Interviewer: What surface of the target does this binder cover?

Designer: Mostly a helical patch of the mesencephalic astrocyte-derived neurotrophic factor-like protein from Synchiropus splendidus, where hydrophobic and charged side chains lie close together. All the structures and outcomes here are computational: a model's prediction of the interface, not an experiment, decides how each mutant ranks.

Interviewer: The target sequence is: MWRVSFFSMALALSLVPGTAAALKEGECEVCVTFLGKFYESLKEDGVKFSSDDIEKALVKSCRDATGKDYRFCEHIGATTQPPSRMIEMVTVRLTYHTPVKSICARLKDIYVGICNLKYTTTSSSSL

The starting design, a 90-residue minibinder, is: SMSYEELVQRLKQLMRELKRYIKEGNTEEAQRTAKQILETVKQLAKKAKSEKLREDLEKIAKDMKKFIKQGKPHLVLVLAEHVLVILEQQ

Structure prediction before any mutation:
């Protein structure tokens, strides 16, 4: 049933014209905003950039999250006990200081629902 | 012995093969290919033109070895992607 992860891996490896399709301006608003703030807090707190320490910090930040930030945390698997191993797709990239927009582009390739979150619900309701 | 440029092309080829084996659910070949990626990155580190590049590649290789031991070849692909980014910035 979980052939979806292999499909997502294939998309993440589209390296021929470059590393990834860049996000359009304003795309993946919640992902970019949440992970951007999270990454800055790691730098301000002097957190060592190891996968374990970043994961612990991310899980803690997600526990305190509300609204759309919490929904984002659910999508990346940071709210379960233990966290989903999908969280490693974020934390491993943060270990290497991958730009947040690039991380969010990779998450969009895996699960577009992550990228569709917005802080406002006033974007056209005409669906 | 392979040149630096030949090693880069081999890395790209191995990444395509690993992606295919993961997609096919061929875990045994995926692990074997991930080990070949690790060896290729180690060889790239030996031929690195700067100490910083060598150190970065060796750190990545150490993490690749860890993910291989854990049976996580898909994370070896993530690290190989980062290797290509680093090499293209040279």
């Amino acid at each position: 049933m979980w052939r979806v992860s292999f499909f997502s891996m294939a998309l993440a490896l589209s390296l021929v014209p470059g590393t990834a399709a860049a996000l359009k301006e304003g795309e993946c608003e919640v992902c970019v905003t949440f992970l951007g703030k999270f990454y800055e807090s790691l730098k301000e707190d002097g957190v060592k950039f190891s996968s374990d320490d970043i994961e612990k910090a991310l899980v803690k930040s997600c526990r305190d999250a509300t609204g759309k930030d919490y929904r984002f945390c659910e999508h990346i698997g940071a709210t379960t006990q233990p966290p989903s191993r999908m969280i490693e797709m974020v934390t491993v990239r943060l270990t290497y200081h991958t730009p947040v927009k690039s991380i969010c582009a990779r998450l969009k390739d895996i699960y577009v629902g992550i990228c569709n979150l917005k802080y406002t619900t006033t974007s056209s309701s005409s669906l | 012995s392979m040149s630096y440029e030949e090693l880069v092309q081999r890395l790209k080829q191995l990444m395509r093969e690993l992606k295919r084996y993961i997609k096919e659910g061929n875990t045994e070949e995926a692990q074997r290919t991930a080990k070949q990626i690790l060896e290729t990155v180690k060889q790239l580190a030996k031929k690195a033109k700067s100490e910083k590049l060598r150190e970065d590649l060796e750190k990545i290789a150490k993490d690749m070895k860890k993910f291989i031991k854990q049976g996580k070849p898909h994370l070896v692909l993530v690290l190989a992607e980062h290797v290509l980014v680093i090499l293209e910035q040279q």

How do they meet?

Designer: Mainly through the binder's third and fourth helices. Its Ile60, Leu79 and His82 gather around target Tyr96, to which Asp63 makes a hydrogen bond. Binder Phe67 rests on target Val92, Val78 on Arg93, Leu75 on Glu88 and Leu84 on Leu15. Salt bridges join binder Lys72 to target Glu88 and binder Glu81 to target Arg93.

Interviewer: Each mutant is compared with the parent sequence, the best design so far. What does Val78 to Gln do, in the binder's fourth helix?

Designer: It ranks far worse. Valine lies against target Arg93, but with glutamine the model cannot place the binder confidently. A longer, polar side chain probably fits poorly in that close space.

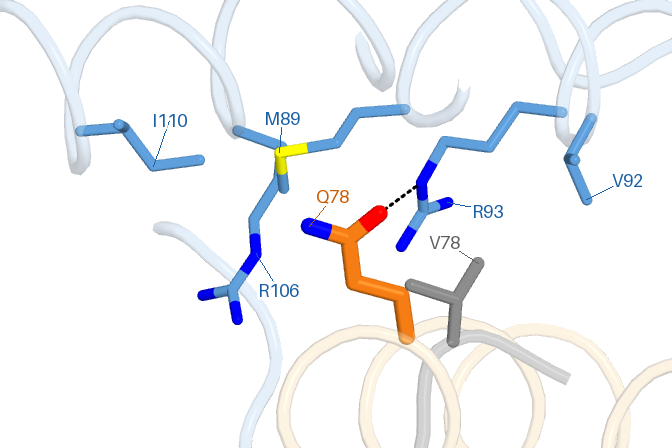
Val78 to Gln near target Met89, Val92 and Arg93, with the old side chain gray, the new one orange and target residues blue. Here and below, any dashes link polar atoms that lie close in one sampled model; the discussion ignores those that don't recur across predictions.

Interviewer: What about Lys19 to Phe in the first helix, with Leu77 to Asn and Glu81 to Leu in the fourth?

Designer: This mutant also ranks far worse, and has no reliable binding arrangement. Of these positions, only Glu81 holds the target steadily in the parent sequence. Leucine cannot reproduce its salt bridge to Arg93, a plausible cause, though the other substitutions may contribute.

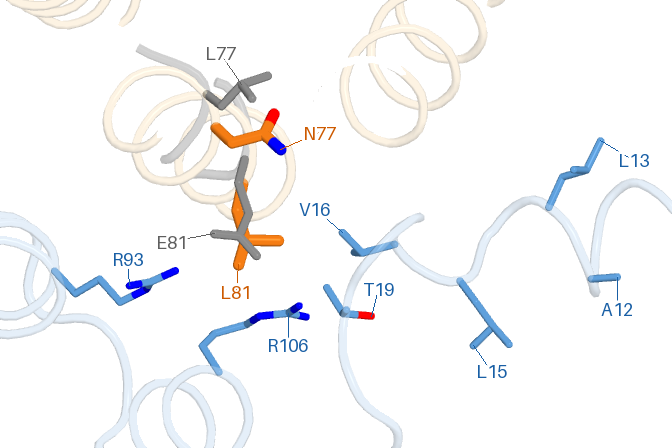
Glu81 to Leu and Leu77 to Asn, with target residues including Arg93 and Arg106.

Interviewer: And Phe67 to Ala, in the third helix?

Designer: The ranking is worse. The phenylalanine ring covers target Val92, and without it the docking becomes uncertain. Alanine is presumably too short to shield that hydrophobic spot.

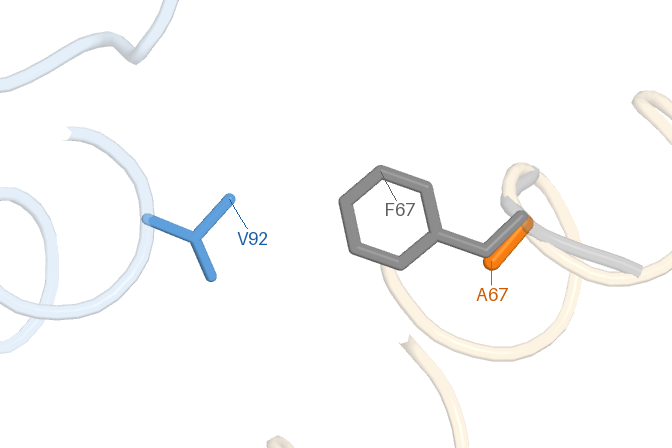
Phe67 to Ala beside target Val92, with the mutant laid onto the parent's pose.

Interviewer: How does His82 to Trp fare, in the fourth helix?

Designer: Worse than the parent sequence. Histidine sits against target Tyr96, while the tryptophan mutant finds no convincing position on the target. The larger ring may crowd a site already shared with binder Ile60 and Leu79.

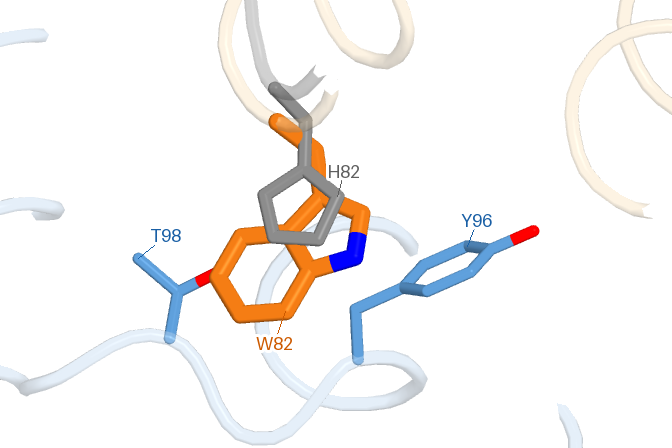
His82 to Trp, with target Tyr96 and Thr98.

Interviewer: Take Ile22 to Ser in the first helix, plus His74 to Ile and Leu79 to Met in the fourth.

Designer: Together they rank worse, and the modelled complex is unreliable. Only Leu79 has a steady partner beforehand, target Tyr96. Methionine might fit there differently, or serine might loosen the binder's own packing, but the effects cannot be separated.

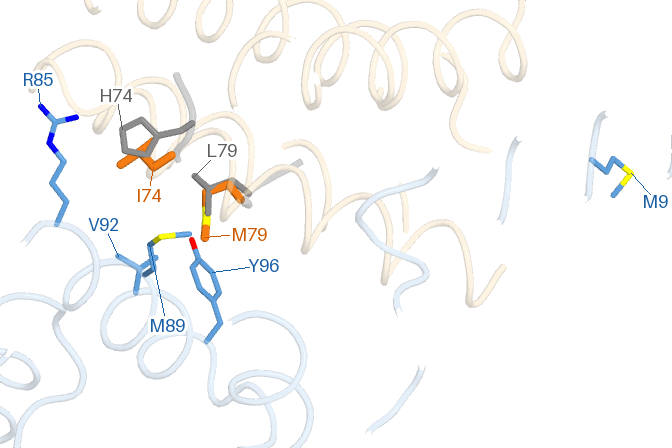
Leu79 to Met and His74 to Ile, with target Arg85, Met89, Val92 and Tyr96.

Interviewer: What happens with Lys72 to Arg, in the loop before the fourth helix, alongside Val78 to Gly and Glu81 to Leu?

Designer: That combination ranks far worse, with no trustworthy placement. It alters the binder's salt bridge partners for target Glu88 and Arg93, and strips away the valine lying against Arg93. Arginine keeps the positive charge, but leucine is neutral and glycine tends to destabilize helices, so there are several suspects.

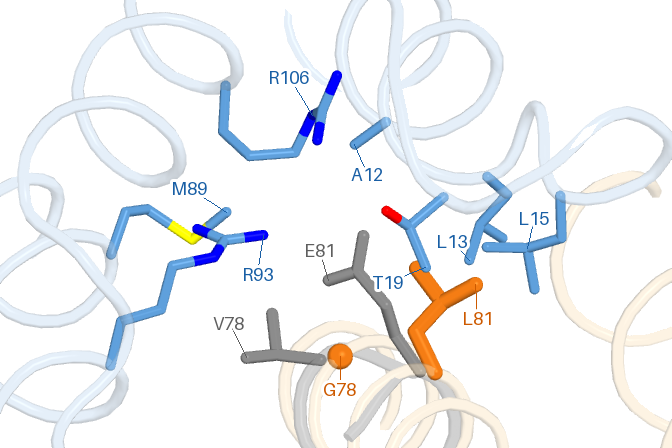
Glu81 to Leu and Val78 to Gly near target Met89, Arg93 and Arg106, with the mutant laid onto the parent's pose.

Interviewer: And His74 to Tyr?

Designer: It ranks better and becomes the parent sequence. Histidine has no lasting hold on the target, whereas tyrosine hydrogen-bonds to target Glu88 and leans on Met89. The binder repositions, bringing its Leu75 against target Val92. A long aromatic side chain with a polar tip seems to suit this mixed surface.

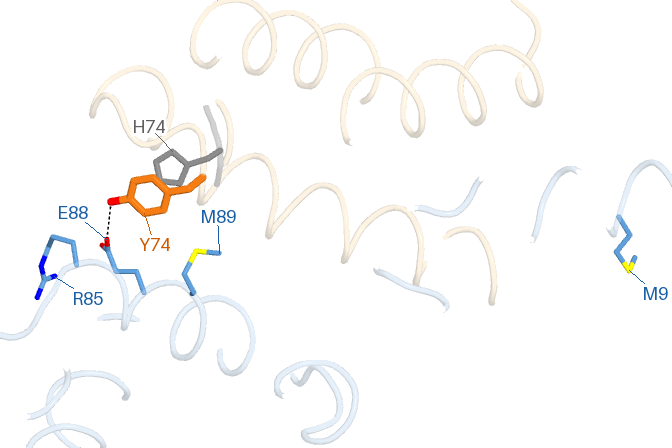
His74 to Tyr, with target Arg85, Glu88 and Met89.

Interviewer: With Tyr74 in place, what do Ile60 to Phe, in the third helix, and Glu81 to Leu do?

Designer: They rank far worse, and the model loses confidence in the docking. Phenylalanine adds bulk where isoleucine meets target Tyr96, and leucine removes the salt bridge to Arg93. Every mutant with Leu81 has dropped sharply, which casts suspicion on it, although it never appears alone.

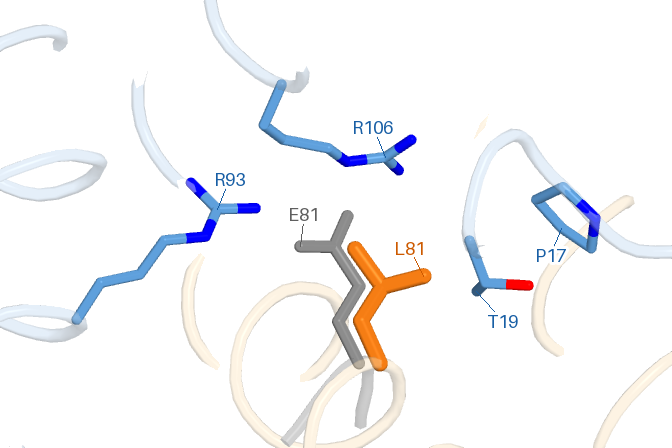
Glu81 to Leu, with target residues including Arg93 and Arg106.

Interviewer: How about Lys19 to Ala, Leu79 to Met and the binder's own Glu88, in its fourth helix, to Val?

Designer: The result ranks far worse. Met79 still meets target Tyr96, but light contacts vanish, from binder position 19 to target Pro17 and from binder position 88 to target Val16 and Thr19. The binder moves, its Glu81 pairing with target Arg106 as its Phe67 leaves Val92. That lost hydrophobic cover may matter, but no single substitution can be blamed.

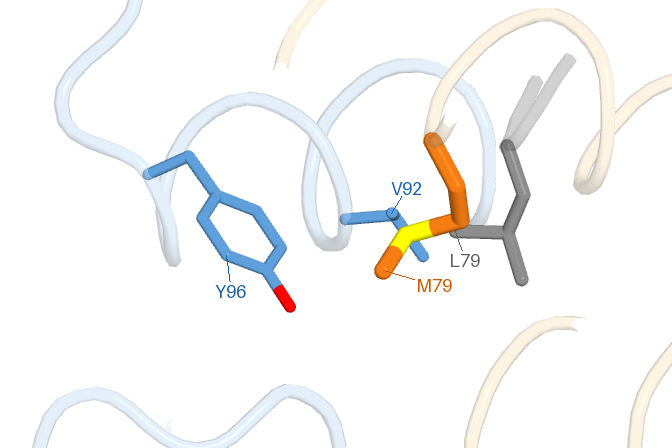
Leu79 to Met, with target Val92 and Tyr96.

Interviewer: And Phe67 to Asn with binder Glu88 to Lys?

Designer: This pair ranks worse. Asparagine gives up the contact with target Val92, and lysine loses the faint ones with Val16 and Thr19. That agrees with the Ala67 result, suggesting the ring is useful in these designs, though the charge reversal could also count.

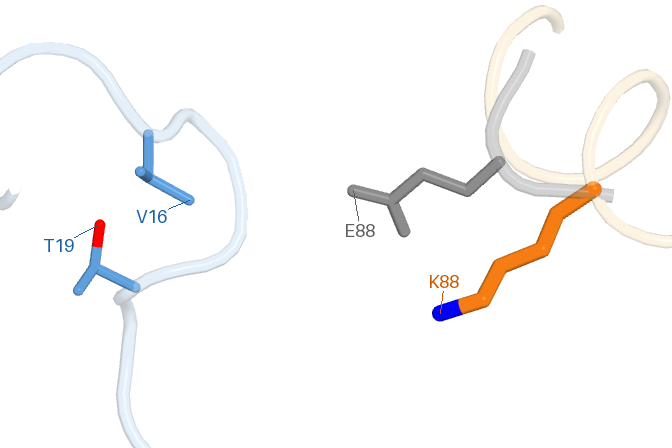
Binder Glu88 to Lys, with target Val16 and Thr19.

Interviewer: What does Val78 to Ala do by itself?

Designer: It ranks far worse. Valine now nestles against target Met89 and Arg93, while alanine only grazes Arg93 and the binder sits differently. With these particular neighbors, the smaller side chain apparently leaves the interface underfilled.

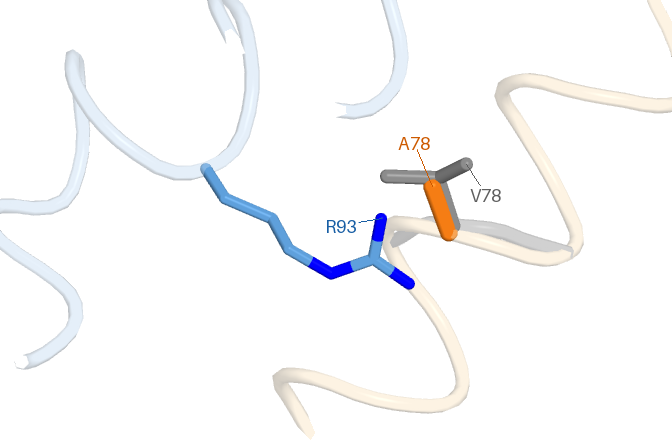
Val78 to Ala beside target Arg93, with the old binder laid onto the new pose.

Interviewer: In the first helix, what about Lys12 to Val and Lys19 to His?

Designer: The ranking is about the same, so the parent sequence stays. Binder position 12 trades target Pro17 for Ala12, and His19 settles onto Pro17. As the binder adjusts, its Met15 reaches target Val16, Leu84 reaches Leu13 and Glu81 bridges to Arg106, but Tyr74 leaves Met89. The gains and losses may simply cancel.

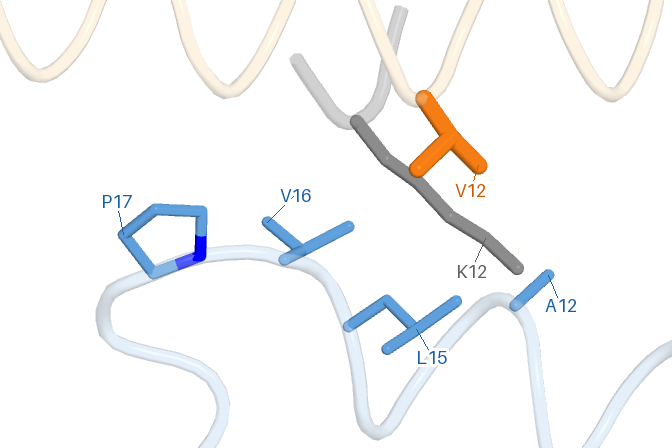
Binder Lys12 to Val, with target Ala12, Leu15, Val16 and Pro17.

Interviewer: And Leu77 to Glu with Glu81 to Gln?

Designer: This mutant ranks better, and both substitutions are carried forward. Gln81 replaces the salt bridge with a hydrogen bond to target Arg93 and lies along Arg106. Glu77, like the leucine before it, makes no consistent contact. Binder Tyr74 also gains target Arg85, Leu75 gains Met89 and Leu79 gains Val92. So position 81 can do without a charge here, perhaps because glutamine, unlike leucine, can still hydrogen-bond to arginine. Neither substitution can take the credit alone.

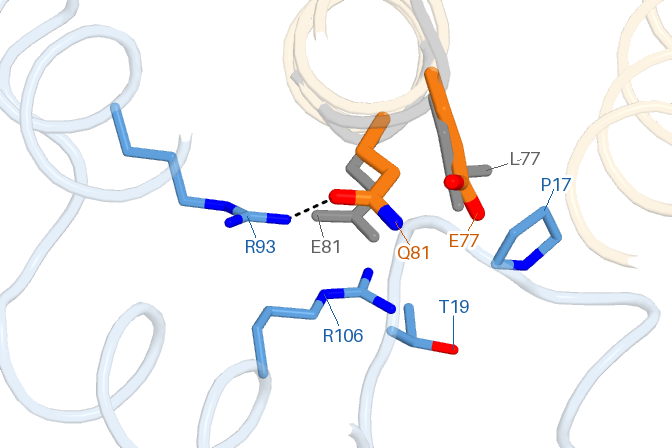
Glu81 to Gln and Leu77 to Glu, with target residues including Arg93 and Arg106.

Interviewer: What about Lys72 to Asn?

Designer: Far worse is where it ranks. Lysine both lies against target Glu88 and forms a salt bridge with it, and with asparagine no dependable complex emerges. A short, neutral side chain probably lacks the reach and charge for that job.

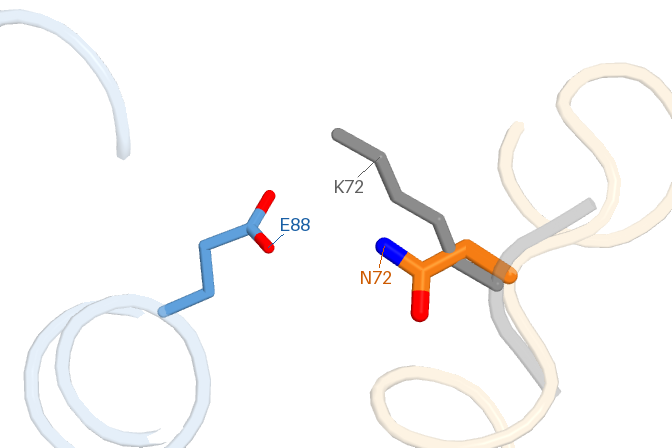
Lys72 to Asn near target Glu88, with the mutant laid onto the parent's pose.

Interviewer: Suppose Val78 to Ala comes with Val85 to Ala and Leu87 to Ala, all in the fourth helix.

Designer: That ranks better, giving a new parent sequence. Ala78 loses target Met89 but keeps Val92 and Arg93. Ala85 drops a faint contact with target Gly18, and position 87 stays clear of the target. The binder reseats, and its Glu77 now forms salt bridges with Arg93 and Arg106. In exchange, binder Met15 leaves target Pro17, Tyr74 leaves Arg85 and Lys72 packs less against Glu88.

Ala78 ranks far worse in the earlier setting, so context matters. It may help Glu77, absent then, to approach the arginines, but Gln81 and the other alanines also differ.

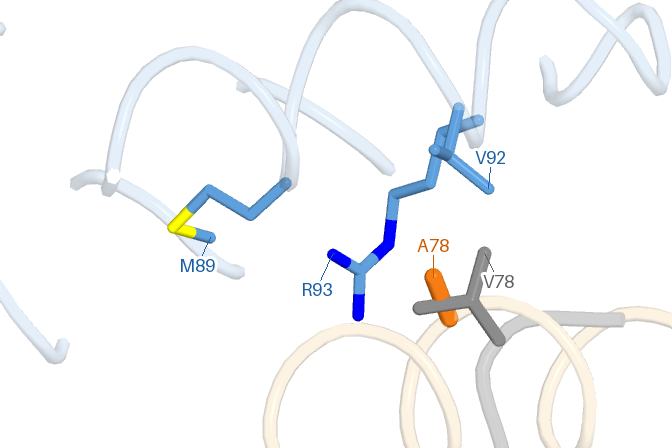
Val78 to Ala, with target Met89, Val92 and Arg93.

Interviewer: How do Lys12 to Gln and Lys23 to Leu, in the first helix, fare with Arg54 to Lys in the third?

Designer: They leave the ranking essentially level and are not kept. Binder positions 12 and 54 have no regular partner before or after, and position 23 just brushes target Asp109 either way. These sites seem peripheral.

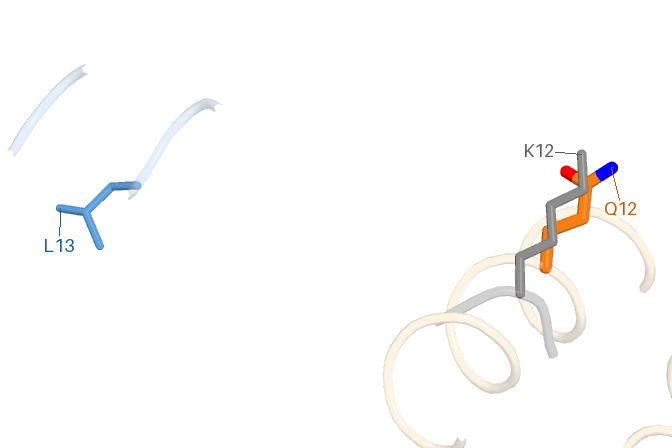
Binder Lys12 to Gln, with target Leu13.

Interviewer: And Glu6 to Met, in the first helix, with Glu77 to Asp?

Designer: The mutant ranks far worse. Position 6 stays away from the target. Asp77 still forms salt bridges with target Arg93 and Arg106, but loses glutamate's packing against Arg106, which binder Gln81 picks up as the binder shifts. Aspartate is one carbon shorter and less comfortable in a helix, which may matter, though the contacts alone hardly explain so large a fall.

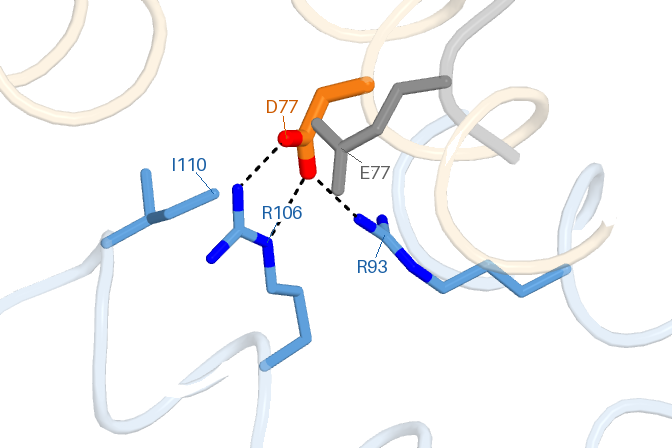
Glu77 to Asp, with target Arg93, Arg106 and Ile110.

Interviewer: What if Glu77 to Asp comes with Glu5 to Lys, in the first helix, and Glu55 to Lys, in the third?

Designer: Again it ranks far worse. Neither position 5 nor 55 engages the target before or after, but the binder moves and Asp77 loses hold of Arg93 and Arg106. The added positive charge could be unwelcome near an arginine-rich surface. Still, Asp77 is common to both falls, which points toward glutamate's extra reach.

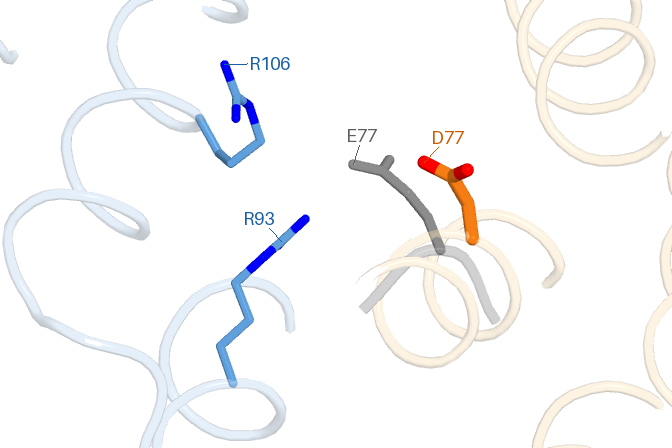
Glu77 to Asp, with target Arg93 and Arg106.

Interviewer: Which design is best overall?

Designer: The one carrying His74 to Tyr, Leu77 to Glu, Val78 to Ala, Glu81 to Gln, Val85 to Ala and Leu87 to Ala. It ranks far better than the start, with a confidently predicted interface.

Its sequence is: SMSYEELVQRLKQLMRELKRYIKEGNTEEAQRTAKQILETVKQLAKKAKSEKLREDLEKIAKDMKKFIKQGKPYLVEALAQHVLAIAEQQ

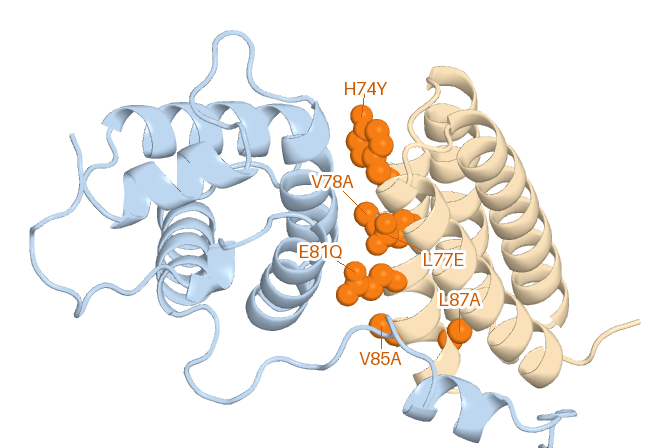
The whole final complex, with the target pale blue, the binder pale orange and side chains that differ from the start as orange spheres.

Interviewer: So what does this target want from a binder?

Designer: The predictions favor close packing over target Val92 and Tyr96, supplied by binder Ile60, Leu75, Ala78, Leu79 and His82, with Asp63 hydrogen-bonding to Tyr96. They favor a long positive side chain at binder position 72 for target Glu88, and tyrosine at 74, which ends up against target Met86. For target Arg93 and Arg106, they favor glutamate at 77, supported by Gln81 bonding to Arg93 and Lys19 lying against Arg106. Position 78 suits a small nonpolar residue, with alanine favored only alongside the other later substitutions.

They argue against glutamine at 78, tryptophan at 82, asparagine at 72 and shrinking Phe67, even though that ring is not among the final design's main contacts. Leucine at 81 and aspartate at 77 also look best avoided, with less certainty because each appears only in combination.